The starting design is a 72-residue helical minibinder that lays its first helix across the strands of its target, with a little help from its third helix. The target is a bacterial protein annotated as a transposase IS204/IS1001/IS1096/IS1165 zinc-finger domain-containing protein.

Target sequence: MDEFIKELDASLDYLEHEITENEVIIYVASNRKSGSCPYCGCDSMRVHSRYEKSFQDLPIMGKKTKVIIENRKFFCDNPDCTFTTFAERFDFLKQNGKKTKRLIEKIIDISLNTSSIAASRTLKGGIADVGKSTICNLLKKRHTTP

Starting binder sequence: SRAETNAILKAMRKPFRYNLREYLRGEISRREFLIFLNQLLIPIYALLEATGGTNESIIAFIERVEEVKAEV

Folding the sequences together gives this model.
């Protein structure tokens, strides 16, 4: 389990997991000592608040995978920055994203040769919770991106 | 009941995750963390015994807590 999480991002530490009938739930923590402000680039070690964040990742043990992190917001220590706080961000996940980038690529690969309704049905069967409209939007972005 | 057991187990998992996270970040000492782990194990073993000694979720959680304790 620890190696599966380290493959996603080396800055994550595995805490524990639960296996339910329908999913594997993995709890992780960031091992970073500081956050980097995405607006000004300055680092901070001053934690403003903590909040629960969850996202989906690639299936494990034949089940859908949910990852849960107690994420941190930091104070921005740069007096010239117009933002006073920022949330810790990760390269594997778009801002406010609910699915890892590697899961999104898998969804696209599965969906390329079938209808979005059929792809959604197949994916919900043990790969990812994803609707037909989301699949349609992901496939549109591939065709419109140079 | 199974629902009550699951609720009790979830209530034990939260402080475990919190204290492990704090230990890994250096916010609590090794001594403080070992005291916490020993205090946590008592009610977890009691819950396992009270539910017949075969609950796989409780056994898996005990194994994780003991694994962490051995690494401290």
């Amino acid at each position: 389990m620890d190696e599966f999480i380290k493959e996603l991002d080396a800055s994550l530490d595995y805490l524990e997991h639960e296996i339910t009938e329908n999913e594997v739930i993995i709890y992780v923590a960031s091992n970073r000592k500081s956050g980097s402000c995405p607006y000004c680039g300055c680092d901070s070690m001053r934690v403003h608040s903590r909040y629960e964040k969850s996202f989906q990742d690639l299936p494990i043990m034949g089940k859908k995978t949910k990852v849960i992190i107690e994420n941190r917001k930091f104070f921005c220590d740069n007096p010239d920055c117009t933002f006073t706080t920022f949330a810790e961000r990760f390269d594997f996940l778009k801002q406010n994203g609910k699915k890892t980038k590697r899961l999104i690529e898998k969804i696209i690969d599965i969906s390329l040769n079938t209808s979005s309704i059929a792809a959604s049905r197949t994916l919900k069967g043990g790969i990812a919770d994803v609707g037909k409209s989301t699949i349609c939007n992901l496939l549109k972005k591939r065709h419109t991106t140079p | 009941s199974r629902a009550e057991t699951n609720a009790i187990l979830k209530a034990m998992r939260k402080p475990f995750r919190y204290n492990l996270r704090e230990y890994l970040r250096g916010e609590i000492s090794r001594r403080e963390f070992l005291i916490f782990l020993n205090q946590l194990l008592i009610p977890i073993y009691a819950l396992l015994e009270a539910t017949g000694g075969t609950n796989e979720s409780i056994i898996a959680f005990i194994e994780r807590v003991e694994e962490v304790k051995a690494e401290v």

All the structures and binding outcomes here are computational estimates, and none has been measured.

On helix 1, the binder's Arg13 and Arg17 form salt bridges with the target's Glu16, and its Phe16 rests against the same residue. Further along, binder Leu20 meets target Leu15, binder Arg21 pairs with target Glu70, and binder Leu24 leans on target Asp13. The binder's Arg25 sits near the like charges of target Arg50 and Arg72. From helix 3, Arg64 hydrogen-bonds to the target's backbone at Tyr14 and Leu15. Each step mutates the binder, working from the best design so far.

When arginine 13 to lysine and leucine 20 to valine are modeled together, the complex is greatly destabilized. Lysine keeps the charge that pairs with target Glu16 but has fewer ways to hydrogen-bond, and valine has less reach toward target Leu15. Either could matter, though the variant has no reliable placement on the target in which to check.

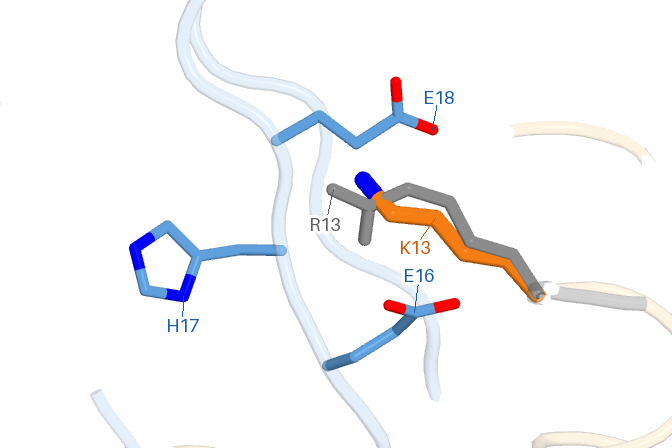
Arginine 13 to lysine, overlaid on the earlier pose near target Glu16, His17 and Glu18, with the old side chain gray, the new one orange and the target's residues blue. Only one of the repeated predictions is pictured each time, with dashes for its possible hydrogen bonds; the discussion ignores those that don't recur across predictions.

Versus the starting design, the variant with leucine 24 to asparagine and arginine 64 to valine is predicted to be a much weaker binder. Valine's side chain cannot donate the hydrogen bonds that Arg64 gives the target's backbone, and a smaller, polar group replaces the leucine against target Asp13. Both losses may contribute.

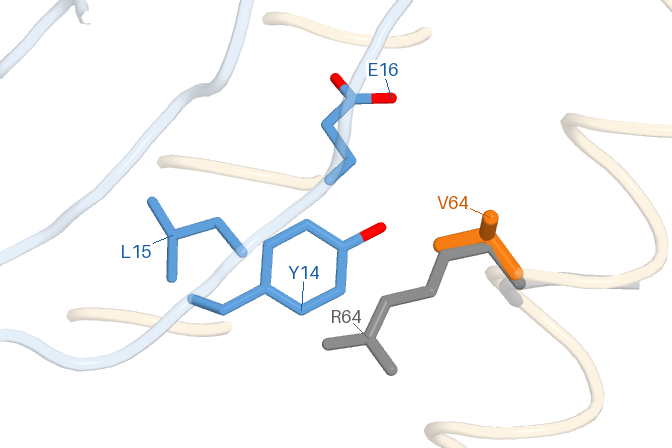
Arginine 64 to valine, overlaid on the earlier pose beside target Tyr14, Leu15 and Glu16.

Introducing phenylalanine 16 to methionine, glutamate 22 to aspartate and leucine 24 to isoleucine is expected to lower binding sharply. Binder Glu22 only grazes target Arg50, so suspicion falls more on losing the ring against target Glu16 and reshaping the contact with target Asp13. Aspartate also suits a helix less well than glutamate.

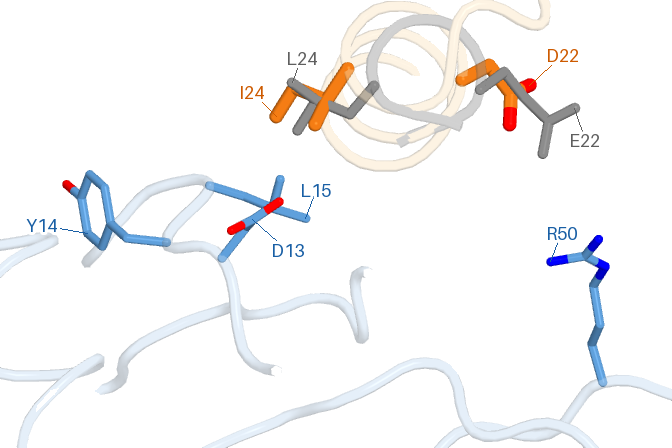
Leucine 24 to isoleucine and glutamate 22 to aspartate, with target Asp13, Tyr14, Leu15 and Arg50.

Let's talk about leucine 20 to phenylalanine, isoleucine 35 to alanine and glutamate 49 to arginine. Together they help predicted binding, and this becomes the best design so far. Phe20 sits against target Leu15 as the leucine did, perhaps covering it better with its broad ring. Binder Arg21 now touches that target leucine too, and is no longer close to target Arg50. Positions 35 and 49, on helix 2, make no lasting target contact before or after, but the step cannot separate their effect from that of Phe20.

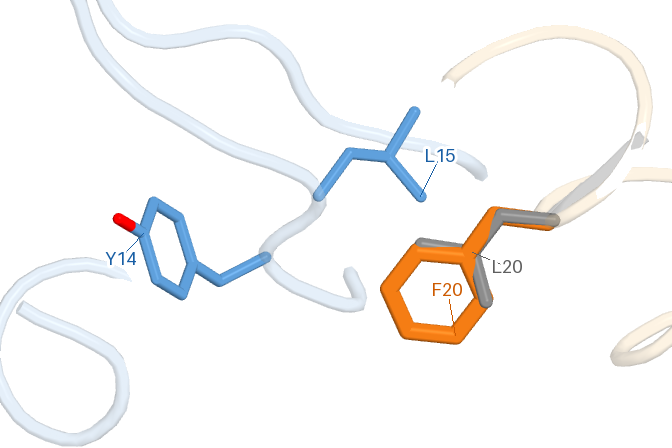
Leucine 20 to phenylalanine, beside target Tyr14 and Leu15.

My guess from the modeling is that arginine 21 to glutamine with arginine 64 to phenylalanine weakens binding severely. Arg21 lies against target Leu15 and Ala29 while forming a salt bridge with target Glu70, which neutral glutamine cannot do. Phenylalanine might pack beside target Tyr14, but its ring offers the backbone no hydrogen-bond donor.

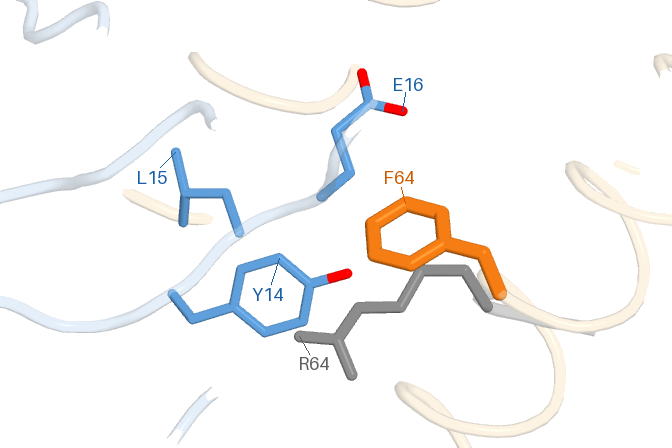
Arginine 64 to phenylalanine, superimposed on the earlier pose with target Tyr14, Leu15 and Glu16.

With arginine 13 to asparagine and phenylalanine 20 to methionine, the modeled complex is far less stable. Asparagine is short and uncharged, so it cannot keep the salt bridge to target Glu16. Methionine is still hydrophobic, though it may be a looser partner for target Leu15 than a rigid ring.

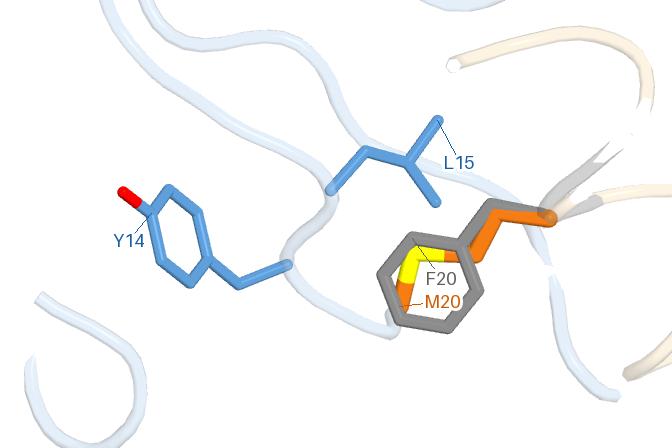
Phenylalanine 20 to methionine, overlaid on the earlier pose near target Tyr14 and Leu15.

Against the best design so far, a variant carrying arginine 13 to glutamate, arginine 17 to lysine and arginine 64 to valine is computed to be much the weaker binder. Glutamate brings a negative charge to a position facing target Glu16 and Glu18, which probably repel it. Lysine may fit less well between target Glu16 and Tyr27, and valine again removes the backbone hydrogen bonds.

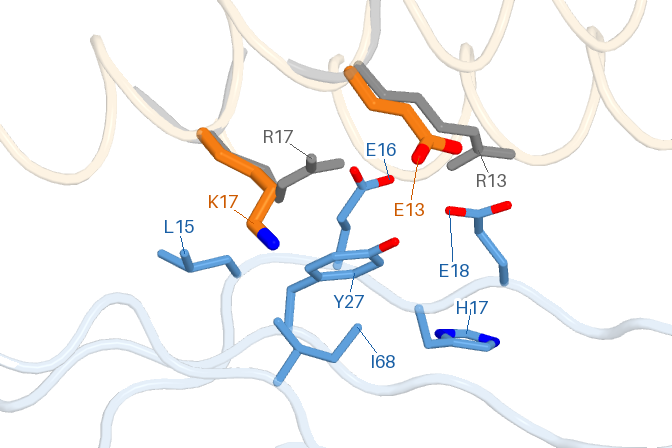
Arginine 17 to lysine and arginine 13 to glutamate, placed on the earlier pose near target Glu16, Glu18 and Tyr27.

Introducing arginine 13 to asparagine, arginine 17 to tryptophan and arginine 21 to lysine is predicted to cut binding drastically. No convincing bound arrangement emerges. A likely reason is that target Glu16 loses its positive partners, while the shorter lysine may not reproduce Arg21's fit against target Leu15, Ala29 and Glu70.

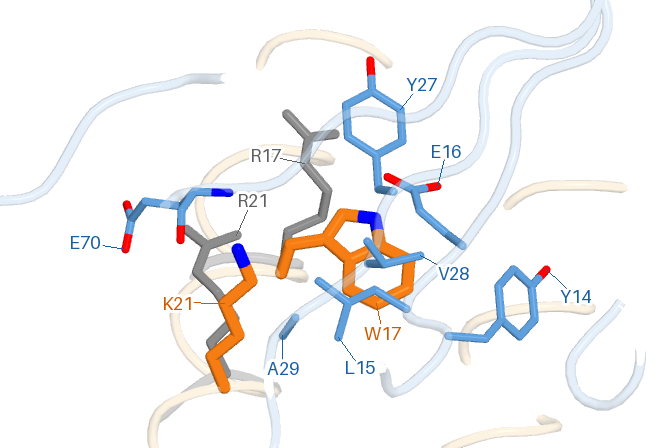
Arginine 21 to lysine and arginine 17 to tryptophan, overlaid on the earlier pose by target Leu15, Glu16, Tyr27, Ala29 and Glu70.

Consider arginine 13 to lysine, arginine 25 to proline and arginine 64 to leucine. They badly hurt predicted binding. In the best design so far, Arg25 has a salt bridge to target Glu70 despite its positive neighbors. Proline gives that up and may distort helix 1. Meanwhile, leucine cannot replace Arg64's hydrogen bonds, and lysine may loosen the hold on target Glu16.

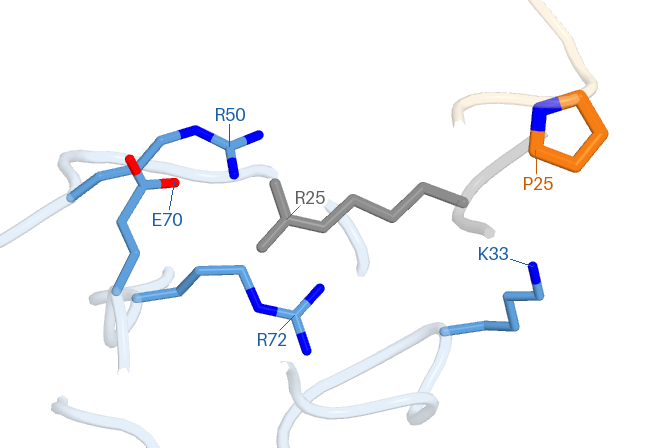
Arginine 25 to proline, superimposed on the earlier pose among target Lys33, Arg50, Glu70 and Arg72.

Going by the prediction, arginine 25 to glutamate with arginine 64 to tyrosine greatly weakens binding. Glutamate could complement target Arg50 and Arg72, but it also turns an attraction to target Glu70 into a possible repulsion. Tyrosine's lone hydroxyl is probably a poor substitute for arginine along the target's backbone.

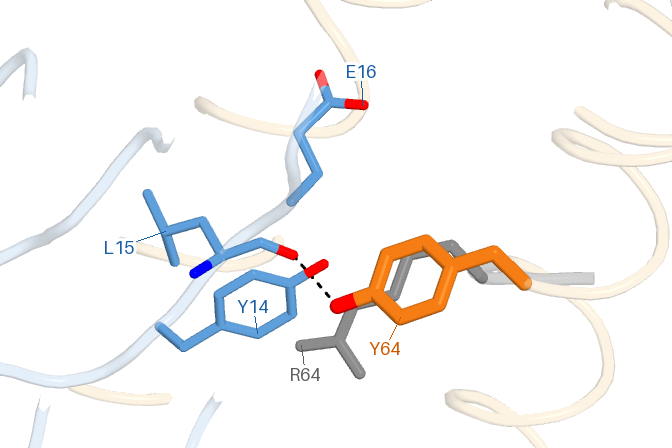
Arginine 64 to tyrosine, with target Tyr14, Leu15 and Glu16.

When leucine 24 to alanine and arginine 64 to asparagine are modeled, the complex is strongly destabilized. Alanine leaves little to rest on target Asp13. Asparagine can donate hydrogen bonds, but it may be too short to deliver them from helix 3 to target Tyr14 and Leu15.

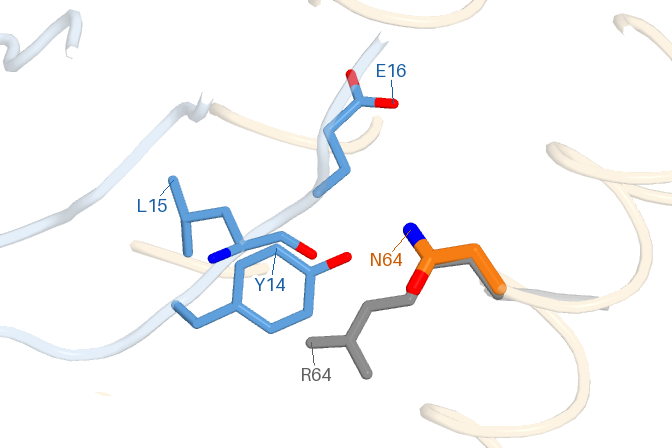
Arginine 64 to asparagine, placed on the earlier pose beside target Tyr14, Leu15 and Glu16.

Compared with the best design so far, the variant with arginine 13 to lysine and arginine 17 to methionine is expected to bind far more weakly. This step changes only the arginines that pair with target Glu16. Methionine could mimic Arg17's packing against target Tyr27 but not its charge, and a lysine at position 13 apparently does not suffice alongside it.

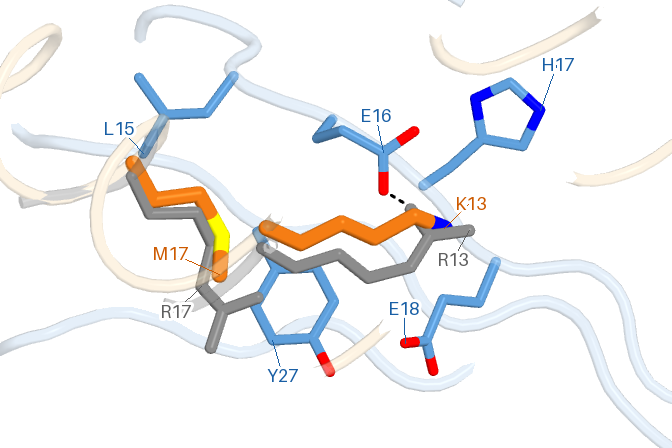
Arginine 17 to methionine and arginine 13 to lysine, near target Glu16, Glu18 and Tyr27.

Introducing arginine 13 to lysine and arginine 17 to alanine lowers computed binding steeply. Alanine favors helices, but it has neither the charge for target Glu16 nor the reach for target Tyr27. As in the previous step, the arginines seem to matter as a pair, though their separate shares are unknown.

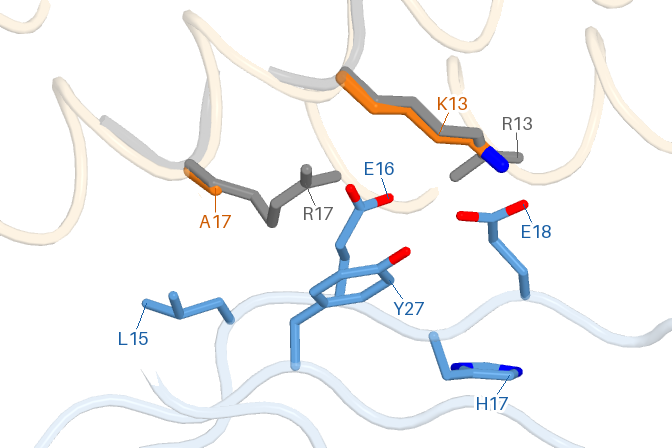
Arginine 13 to lysine and arginine 17 to alanine, overlaid on the earlier pose near target Glu16, Glu18 and Tyr27.

Let's look at phenylalanine 16 to methionine, arginine 21 to glutamate and arginine 64 to glutamate. They do great harm to predicted binding. Besides removing the ring against target Glu16, they put one acid where target Glu70 would repel it and another where the target's backbone had a hydrogen-bond donor. That may be why the binder finds no dependable position.

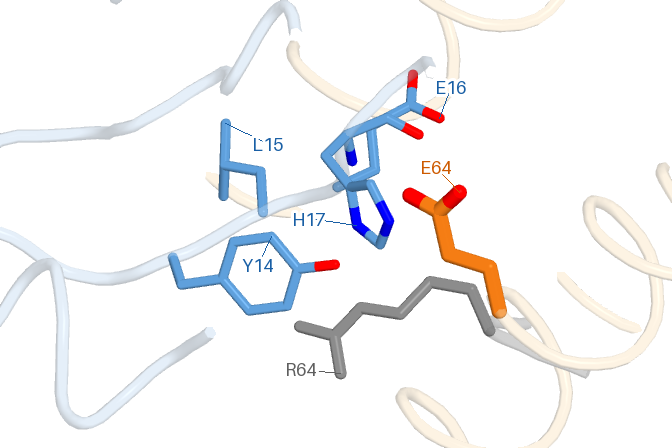
Arginine 64 to glutamate, superimposed on the earlier pose along target Tyr14, Leu15, Glu16 and His17.

My reading of the model is that arginine 13 to glutamate, arginine 17 to glutamine and phenylalanine 20 to histidine weaken binding by a wide margin. The salt bridges to target Glu16 can no longer form, and a like charge arrives beside it. Histidine keeps a ring at position 20, but a polar one that presumably suits target Leu15 less well.

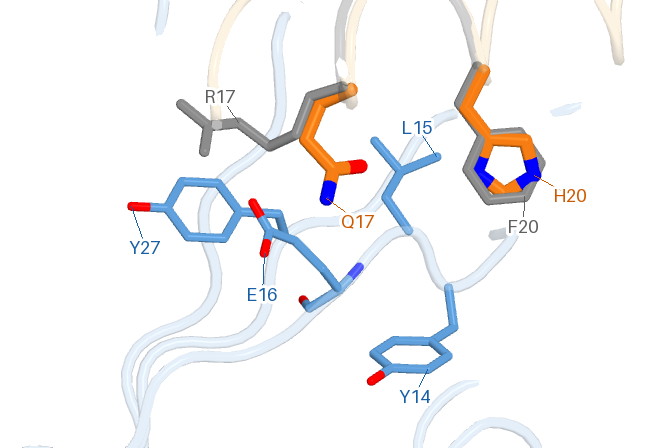
Phenylalanine 20 to histidine and arginine 17 to glutamine, placed on the earlier pose with target Tyr14, Leu15, Glu16 and Tyr27.

When proline 15 to serine and glutamate 71 to glutamine are modeled, the complex is stabilized, and both mutations are carried forward. Neither position is in sustained contact with the target before or after, and the gains appear elsewhere. Binder Arg13 adds a salt bridge to target Glu18 and a hydrogen bond to the backbone of target His17, while binder Leu24 gains a backbone hydrogen bond to target Lys33.

Proline lacks the backbone NH that a helix relies on, so replacing it may let helix 1 settle more comfortably. Removing a negative charge from helix 3 could also help against this acidic patch, and neither mutation is tested alone.

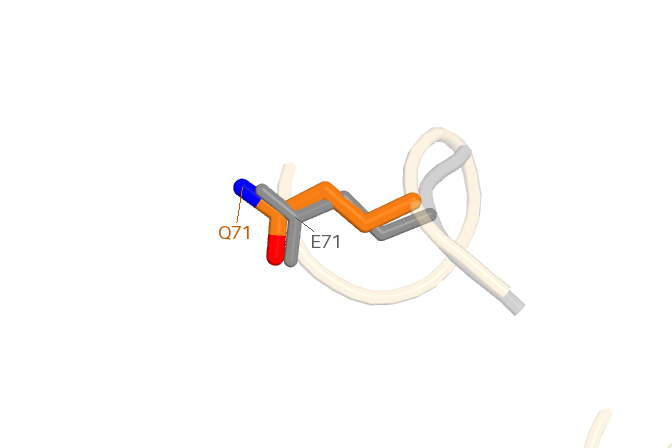
Glutamate 71 to glutamine, with no target residue near enough to be drawn.

Versus this new best design, the variant with lysine 10 to aspartate and arginine 25 to aspartate is predicted to bind about equally well, and it is not kept. Asp25 replaces a meeting of like charges with a salt bridge to target Arg50. However, Asp10 sits near the negative charge of target Glu18, where the lysine had no regular contact. Binder Arg21 also loses its salt bridge to target Glu70, and binder Leu24 its hydrogen bond to target Lys33. The gain and the losses plausibly cancel.

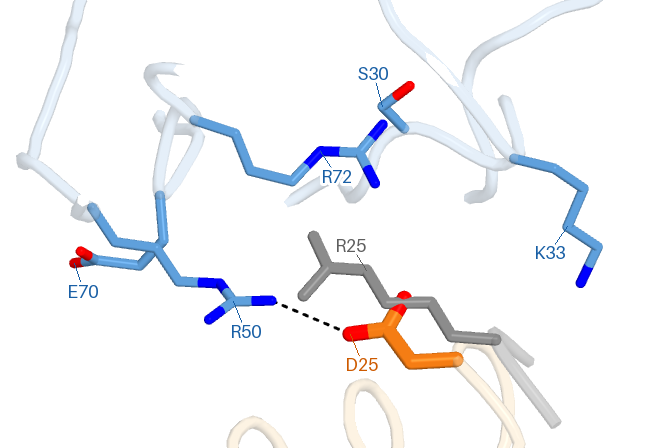
Arginine 25 to aspartate, among target Ser30, Lys33, Arg50, Glu70 and Arg72.

The best design overall therefore combines proline 15 to serine, leucine 20 to phenylalanine, isoleucine 35 to alanine, glutamate 49 to arginine and glutamate 71 to glutamine. It is predicted to bind far better than the starting design, and its interface is modeled with confidence.

Final binder sequence: SRAETNAILKAMRKSFRYNFREYLRGEISRREFLAFLNQLLIPIYALLRATGGTNESIIAFIERVEEVKAQV

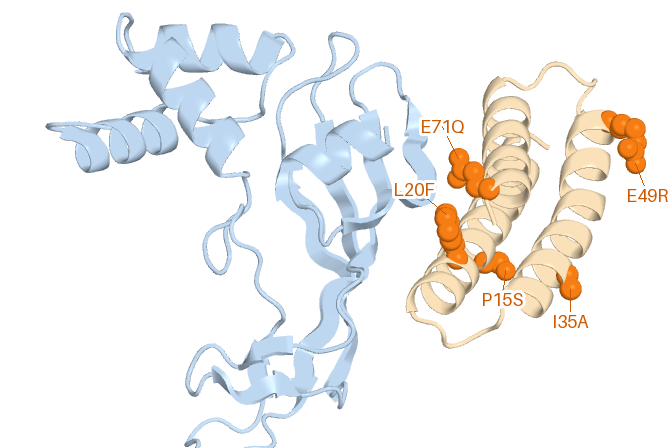
The whole final complex, with the target pale blue, the binder pale orange and the side chains that differ from the start as orange spheres.

For this target, the predictions favor long, positive hydrogen-bond donors around a small hydrophobic contact. On the binder, that means Arg13 and Arg17 at the acidic patch of target Glu16 and Glu18, Arg21 at target Glu70, and Arg64 on the backbone of target Tyr14 and Leu15. The best design supports them with Phe20 over target Leu15, Phe16 against target Glu16 and Leu24 against target Asp13, all on a helix free of proline. Binder position 25 looks more negotiable, since a variant with aspartate there comes out about level.

The predictions disfavor combinations that shorten, neutralize or reverse the charge of the four key arginines, and even a set of mild-looking swaps at binder positions 16, 22 and 24 fares poorly. Because every step changes several residues, the evidence is stronger for this overall pattern than for any single position. Both predicted improvements leave those arginines in place and give one of them more contact with the target.